The target was a MazG-type NTP pyrophosphohydrolase (a putative catalytic core domain-containing protein) from an unclassified Caudoviricetes phage.

Target sequence: MSSITTFVKVAELGASECDLLVKLAERVKAAEEKHPDFSDGIYQGVGVIGEEYGELCQALNKNQGEERVMDEALDLLCVVWRFCRGDWRKEKC

Starting nanobody sequence: EVQLVESGGGLVQPGGSLRLSCTASGMIENVLYMGWYRQAPGNQRELAATIFTNGPTYYADSVKGRFTISRDKNTVYLQMNSLKPEDTAVYYCHLLRLDDNGYFDDYWGQGTQVTVSS

The predicted pose of the binder on its target:
């Protein structure tokens, strides 16, 4: 089990990093409600990351604007965060 | 577990002032922000003010210039000046933290009533 907070000390972050972390928190909490089971194993977990990367690429390819591109980038960050904390594991307790 | 205790609410005339306080205790490491939400009867809970652990503050447009949020260690304050009847609401202290396993946990106080009336 990786401990993300071992490498993240909030008191040491600048304002822009804190803002990003808050935006991430909002997306992660929303994703937990919509998709309580992130994936069934590590390979499907990488597949979730790949799907979100594809959506970011699509936003760029369709010229959907900077706001939309950043929304997709935050969605990608969200799934990578969940992957790194171990959400792909079948037993999370 | 985090516990939030609010105080400072009450009844005040329009144009008056109140100062809310909220003290966090318990497992309060790695706090991202503390802040205040408010909920008027029949409305959804809405953000009033937020202070990040590293200092930045954010305010709802409806309270900018009248409310000031500040923090001293684990206590956050909301100074409310030039109060209006539309500020009448229950004010809830809110805290967001990042736990050791990468989960974002939010905590809420019990709420304190602010009533602005003639």
């Amino acid at each position: 089990m990786s401990s993300i907070t071992t490498f993240v000390k909030v008191a040491e972050l600048g304002a822009s990093e804190c803002d990003l972390l808050v935006k991430l928190a909002e997306r992660v909490k929303a994703a937990e409600e919509k998709h309580p089971d992130f994936s069934d194993g590590i390979y499907q977990g990488v597949g979730v990351i790949g799907e979100e990367y594809g959506e970011l690429c699509q936003a760029l390819n369709k010229n959907q604007g900077e706001e939309r591109v950043m929304d997709e980038a935050l969605d990608l960050l969200c799934v990578v965060w969940r992957f790194c904390r171990g959400d792909w594991r079948k037993e999370k307790c | 577990e985090v516990q939030l205790v609010e105080s400072g609410g009450g009844l005040v005339q329009p144009g008056g002032s109140l100062r809310l306080s909220c003290t966090a205790s318990g497992m309060i490491e790695n706090v991202l922000y503390m802040g205040w939400y408010r909920q008027a009867p029949g409305n959804q809970r809405e953000l009033a003010a937020t202070i990040f652990t590293n200092g930045p503050t954010y305010y709802a447009d409806s309270v900018k210039g009248r409310f000031t949020i500040s923090r001293d260690k684990n206590t956050v304050y909301l100074q409310m000046n030039s109060l209006k009847p539309e500020d009448t609401a229950v004010y809830y202290c809110h805290l967001l933290r990042l736990d050791d396993n990468g989960y974002f946990d939010d905590y809420w106080g019990q709420g304190t009533q602010v009533t602005v009336s003639s």

The site comprised a helical face, spanning target C18 to K29, and neighbouring segments around target T5, V10 and W81. Nanobody CDR1 lay against target V10, L21 and V22, CDR2 met target L13 to V22, and CDR3 reached target T5, K29, W81, R85 and D87. Numbering is sequential along each chain, and residues belong to the nanobody unless marked as the target's. All structures and binding effects described here were predicted, and none was measured.

The first variant combined N101G, G102L and Y103L in CDR3 and came out behind the starting design in the prediction. L102 kept the backbone hydrogen bonds to target W81 and R85 and added packing against both and target I4. L103 still lay against target R85 but, lacking a hydroxyl, lost the hydrogen bond to target D87, which may have outweighed that gain.

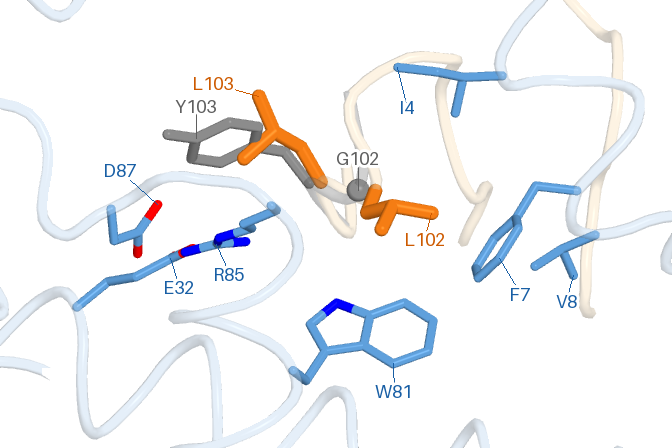
G102L and Y103L near target W81, R85 and D87, with old side chains in gray, new ones in orange and target residues in blue. Throughout, dashed lines are the polar contacts of just the one model drawn; only those that persist from model to model count as bonds in the text.

With F52R, G102R and Y103F, the prediction fell far behind, and no reliable binding geometry emerged. F52 in CDR2 had covered target C18, D19 and V22. Arginine at 102 may have been repelled by target R85, while F103 lacked the hydroxyl that had reached target D87.

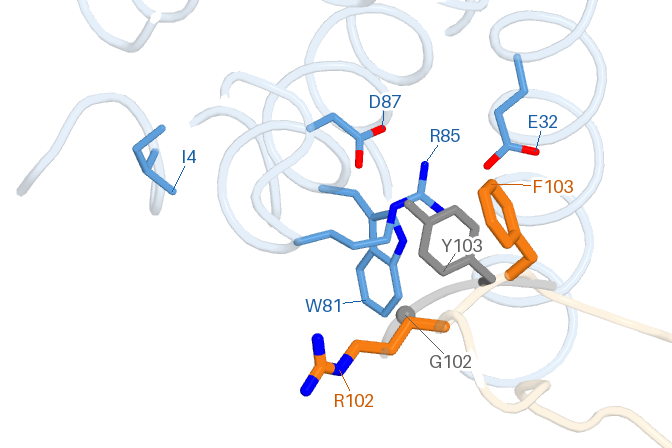
G102R and Y103F beside target W81, R85 and D87.

T53G, N54D and Y103L also came out far behind, with the nanobody's placement uncertain. T53 had only grazed target V10, but N54 had hydrogen-bonded to the backbone of target L13. Aspartate cannot replace an amide as a donor, so this bond may have gone along with the one from Y103.

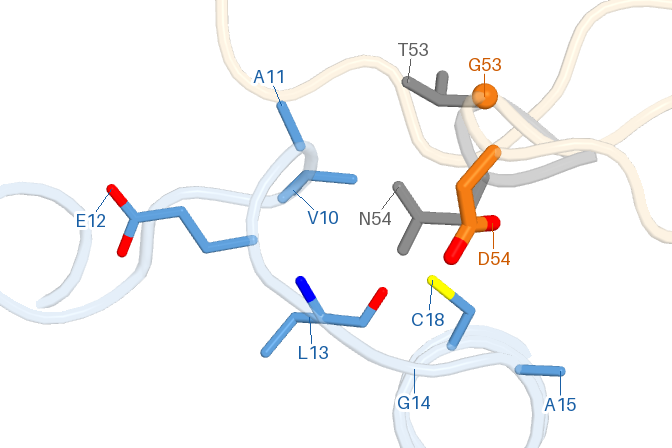
N54D and T53G near target V10, L13 and C18, overlaid on the earlier design's pose.

The variant carrying Y103D, F104I and D106L trailed by a wide margin and had no dependable modelled complex. It placed an acid near target D87, removed the F104 ring from a largely hydrophobic pocket including target L24, V28 and W81, and eliminated the D106 salt bridge partnering target K29. Any of these could have contributed.

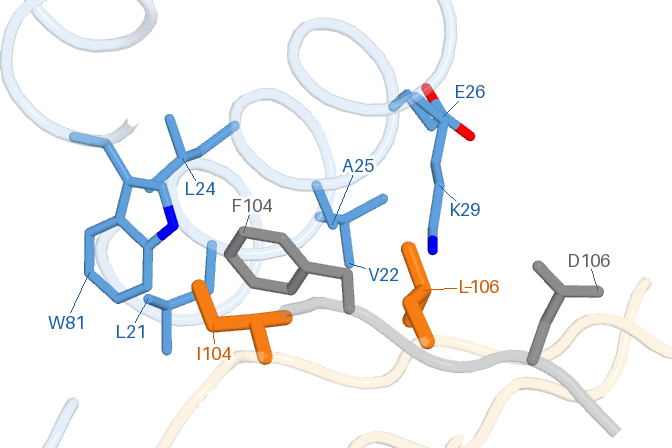
F104I and D106L near target L24, K29 and W81.

F52L, D100S and N101G came out ahead in the prediction, and this variant became the parent sequence. L52 kept target C18 and D19 but lost target V22, S100 gave up the hydrogen bonds to target S3 and T5, and G101 remained peripheral. Y58 gained a hydrogen bond to target D19. The mutated residues mostly lost contacts, so their direct interactions did not explain the improvement.

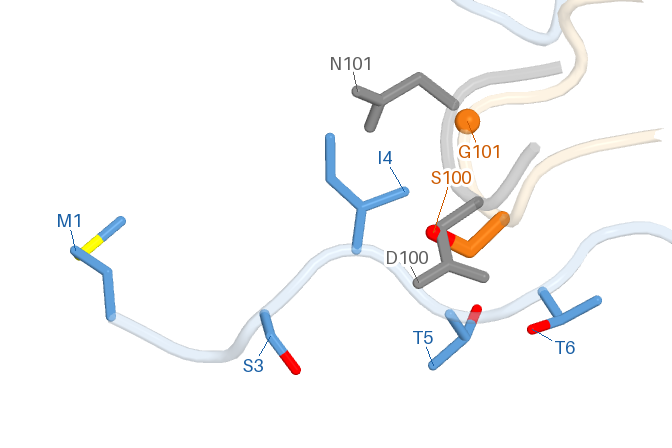
D100S and N101G beside target S3, T5 and T6.

Combining the reversions L52F and G101N with G102L put the next variant behind its parent. The modelled nanobody shifted, leaving F52 against target V22 instead of target C18 and D19, and N101 scarcely in contact. L102 again added packing on target W81 and R85, without a net benefit.

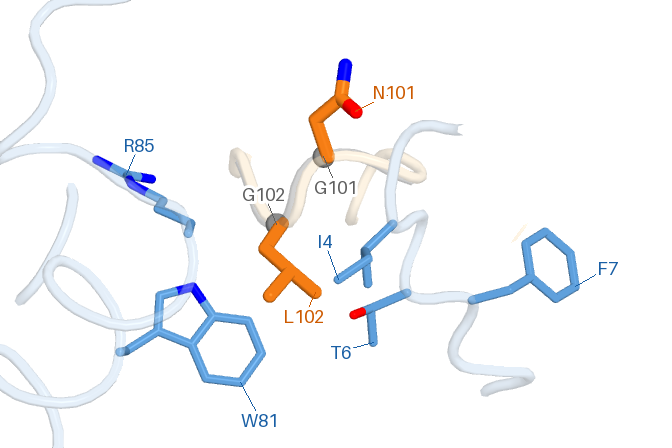
G102L and G101N near target F7, W81 and R85.

Y58F, L96G and F104Y finished far behind and could not be positioned with confidence. F58 lacked the hydroxyl that had bonded to target D19, and G96 removed a side chain that had brushed target A25. Y104 kept an aromatic ring, but its hydroxyl may have suited the nonpolar pocket poorly.

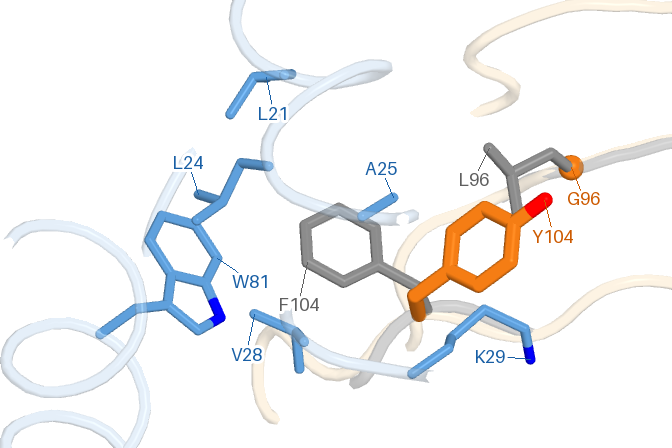
F104Y and L96G near target L24, A25 and W81, overlaid on the earlier design's pose.

For N54R, G101M and Y103Q, the prediction was again far behind, with no settled orientation. A long, charged arginine may have fitted badly where N54 had met target L13 and C18. M101 enlarged a peripheral position, and Q103 removed the ring that had rested on target R85.

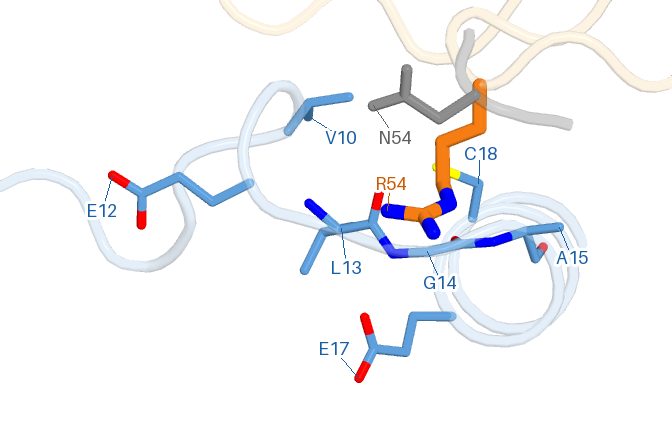
N54R near target L13, G14 and C18, overlaid on the earlier design's pose.

G101S, G102N and F104R left the variant far behind as well, without a trustworthy complex. Losing two adjacent glycines probably restricted the turn whose backbone had bonded to target W81 and R85. R104 also brought a positive charge to the hydrophobic pocket beside target K29.

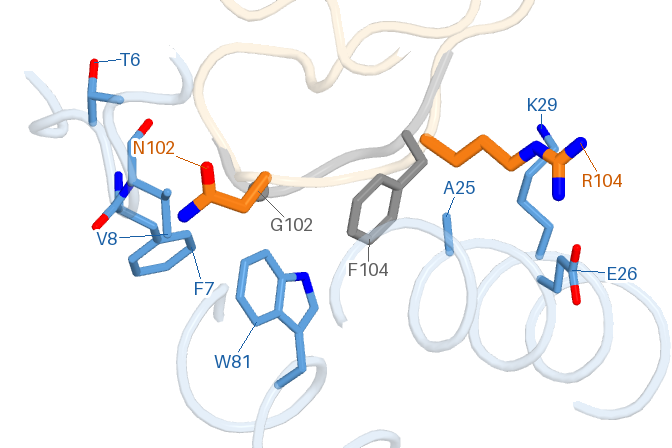
F104R and G102N near target A25, K29 and W81, overlaid on the earlier design's pose.

A large step behind followed from Y33I, G101L and F104M, and the binding mode was unresolved. Y33 in CDR1 had packed against target V22, and F104 against target L24, A25, V28, K29 and W81. Both replacements were hydrophobic, suggesting that nonpolar character alone might not reproduce the fit of these rings.

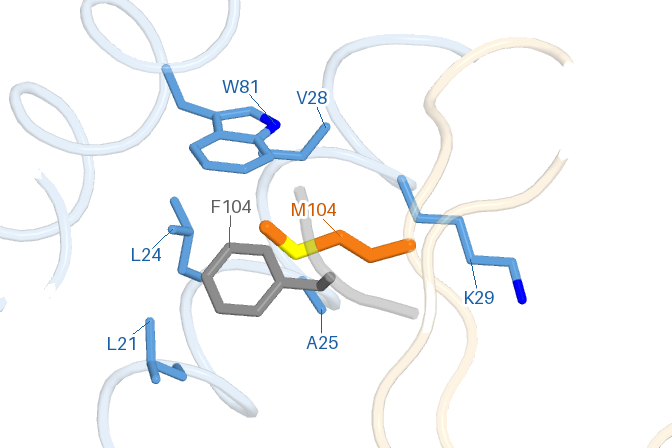
F104M among target L24, V28 and W81.

L52N, N54P and S100R moved ahead in the prediction and were carried forward as the new parent sequence. P54 lost the hydrogen bond to target L13 but spread its packing across target G14, A15 and C18, where its compact ring may have fitted the start of the helix. N52 kept only target C18, and R100 made a backbone hydrogen bond to target T5. L96 and D106 gained packing on target A25 and K29, respectively. No single mutation could be credited.

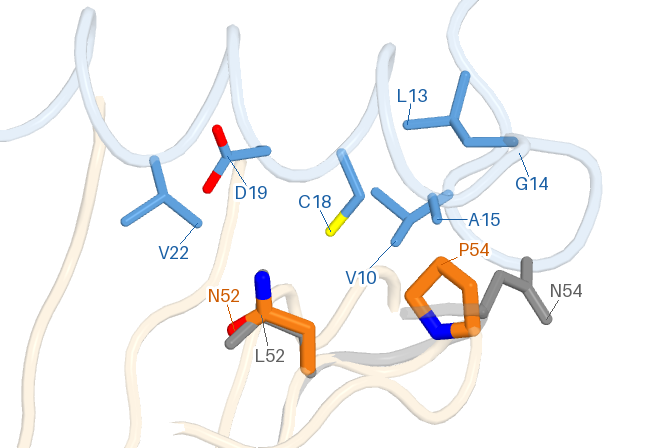
N54P and L52N beside target G14, A15, C18 and D19.

Against this parent, N30E, Y58I and G101L came out far behind. N30 in CDR1 had packed on target V10 and bonded to the backbone of target V8 and V10, whereas E30 only skimmed target K9, plausibly because a carboxylate cannot donate hydrogen bonds. I58 gained packing on target A15 and C18, but T53 lost target V10 and P54 lost target G14 and A15. L101 stayed marginal.

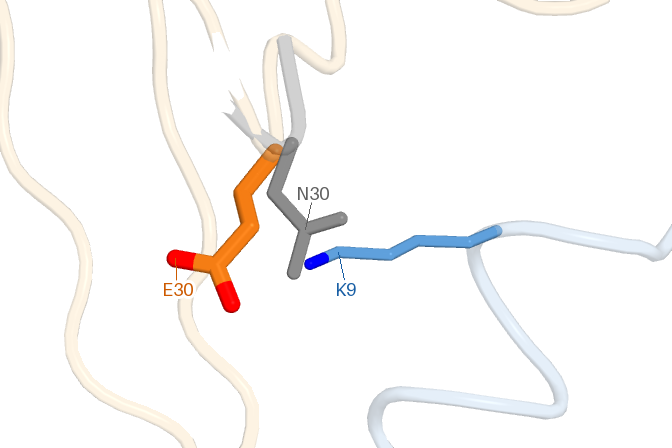
N30E near target K9, with the earlier binder overlaid on the new pose.

The prediction placed T53V, R100P and Y103R far behind, with the nanobody displaced. R103 formed salt bridges with target E32 and D87 but sat close to the like charge of target R85. V53 and P100 made no consistent contact, and N30 lost its hold on target V8 and V10. The new ion pairs apparently did not offset these losses.

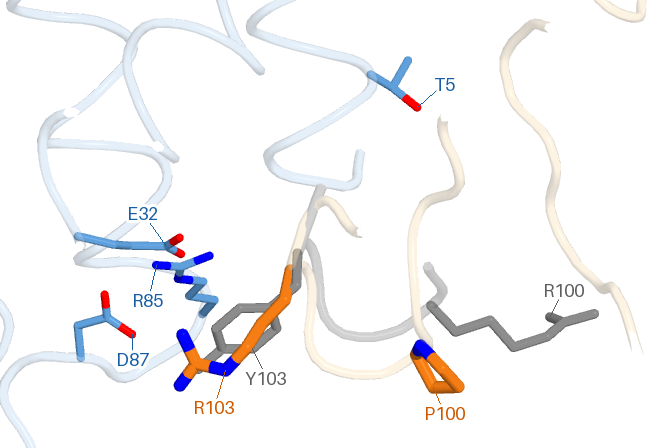
Y103R and R100P near target T5, E32, R85 and D87.

L98N, Y103Q and F104Y fell far behind and yielded no convincing arrangement. L98 had packed between target V8 and W81, a nonpolar setting in which an asparagine amide would probably be poorly satisfied. The other two mutations again removed the ring beside target R85 and added a hydroxyl to the pocket.

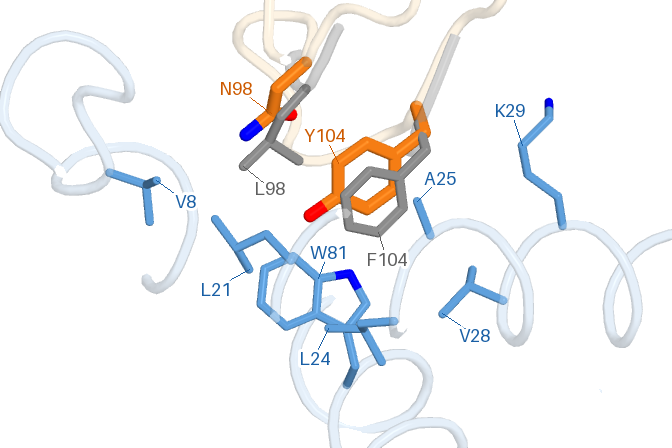
F104Y and L98N near target V8, L24 and W81, overlaid on the earlier design's pose.

Introducing N30D, G102I and F104P likewise put the variant far behind, its position ill defined. D30 lacked the amide suited to the backbone of target V8 and V10. Branched I102 and cyclic P104 probably constrained the CDR3 stretch that had bonded to target W81, R85 and K29.

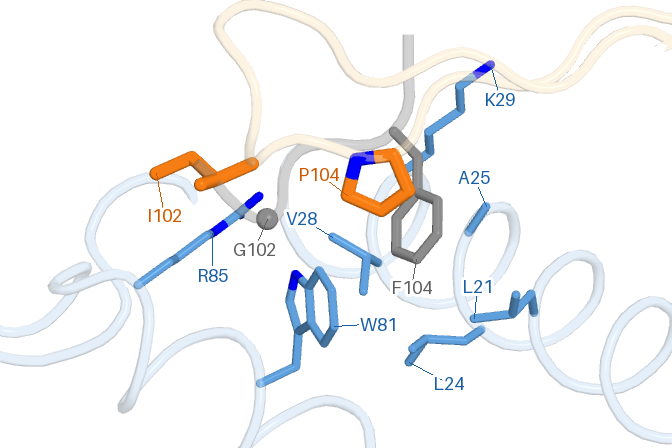
F104P and G102I near target K29, W81 and R85.

P56S, R100P and G102L came out behind, though less severely. S56 largely lost the packing on target A15, and P100 lost the backbone bond to target T5. L102 once more packed on target W81 and R85, while L32, N52 and L96 gained contacts with target C18, D19 and V22, respectively. With both gains and losses, the contacts did not clearly account for the result.

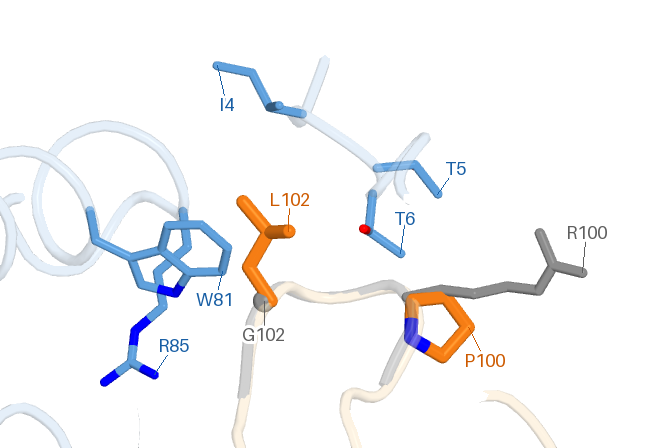
G102L and R100P near target T5, W81 and R85.

With Y33A, R100N and F104L, the variant ended far behind and lacked a credible modelled complex. A33 was probably too short to reach target V22, and L104 offered less surface to the pocket than phenylalanine. The effect of N100 near target T5 could not be separated from these changes.

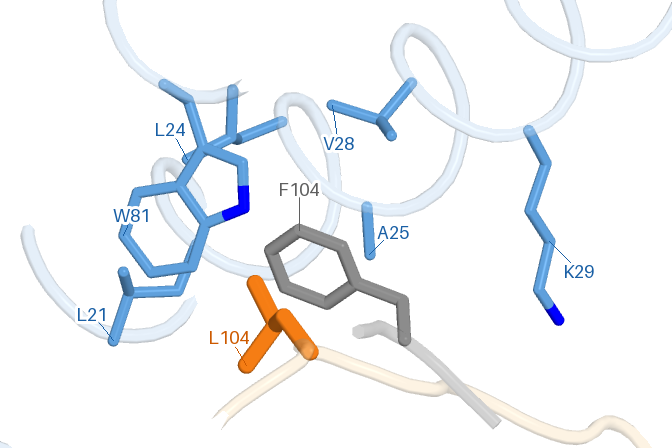
F104L among target L24, V28 and W81.

Y58R, R100Y and F104V also came out far behind in the prediction. V104 still packed on target A25, V28 and K29 but lost target L24 and W81 and the backbone bond to target K29, consistent with an underfilled pocket. Y100 lost the bond to target T5, and N52 and L96 lost their packing. A new salt bridge from R58 to target E26 did not appear to compensate.

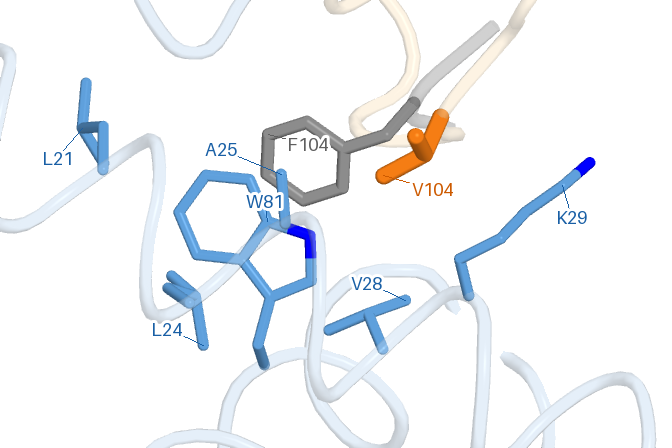
F104V among target A25, V28, K29 and W81.

The best design was therefore the L52N, N54P and S100R variant, which differed from the start by F52N, N54P, D100R and N101G. It came out far ahead of the start in the prediction, and its modelled interface was moderately confident.

Final nanobody sequence: EVQLVESGGGLVQPGGSLRLSCTASGMIENVLYMGWYRQAPGNQRELAATINTPGPTYYADSVKGRFTISRDKNTVYLQMNSLKPEDTAVYYCHLLRLDRGGYFDDYWGQGTQVTVSS

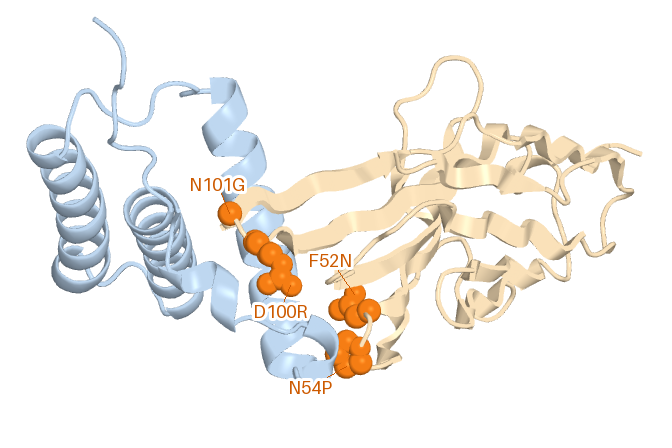
The final complex, with the target in pale blue, the nanobody in pale orange and side chains differing from the start as orange spheres.

Because every variant changed three residues, the preferences at individual positions were inferences. In CDR3, the predictions favored phenylalanine at 104 against target L24, A25, V28, K29 and W81, and every variant replacing it fell far behind. They also favored glycine at 102 for the turn bonded to target W81 and R85, and tyrosine at 103, with its ring on target R85 and its hydroxyl at target D87. A hydrophobic L98 between target V8 and W81 and an acidic D106 at target K29 completed this patch.

In CDR1, the predictions favored the N30 amide against the backbone of target V8 and V10, with L32 on target V10 and L21 and the Y33 ring on target V22. In CDR2, they favored compact packing by T53, P54 and P56 along target V10, G14, A15 and C18. Positions 52 and 100 tolerated more than one kind of side chain, and both improved variants carried G101. The changes to avoid, according to the predictions, were acids at 30, charges at 54, side chains at 102, and trades of the existing aromatic packing or backbone hydrogen bonds for new salt bridges.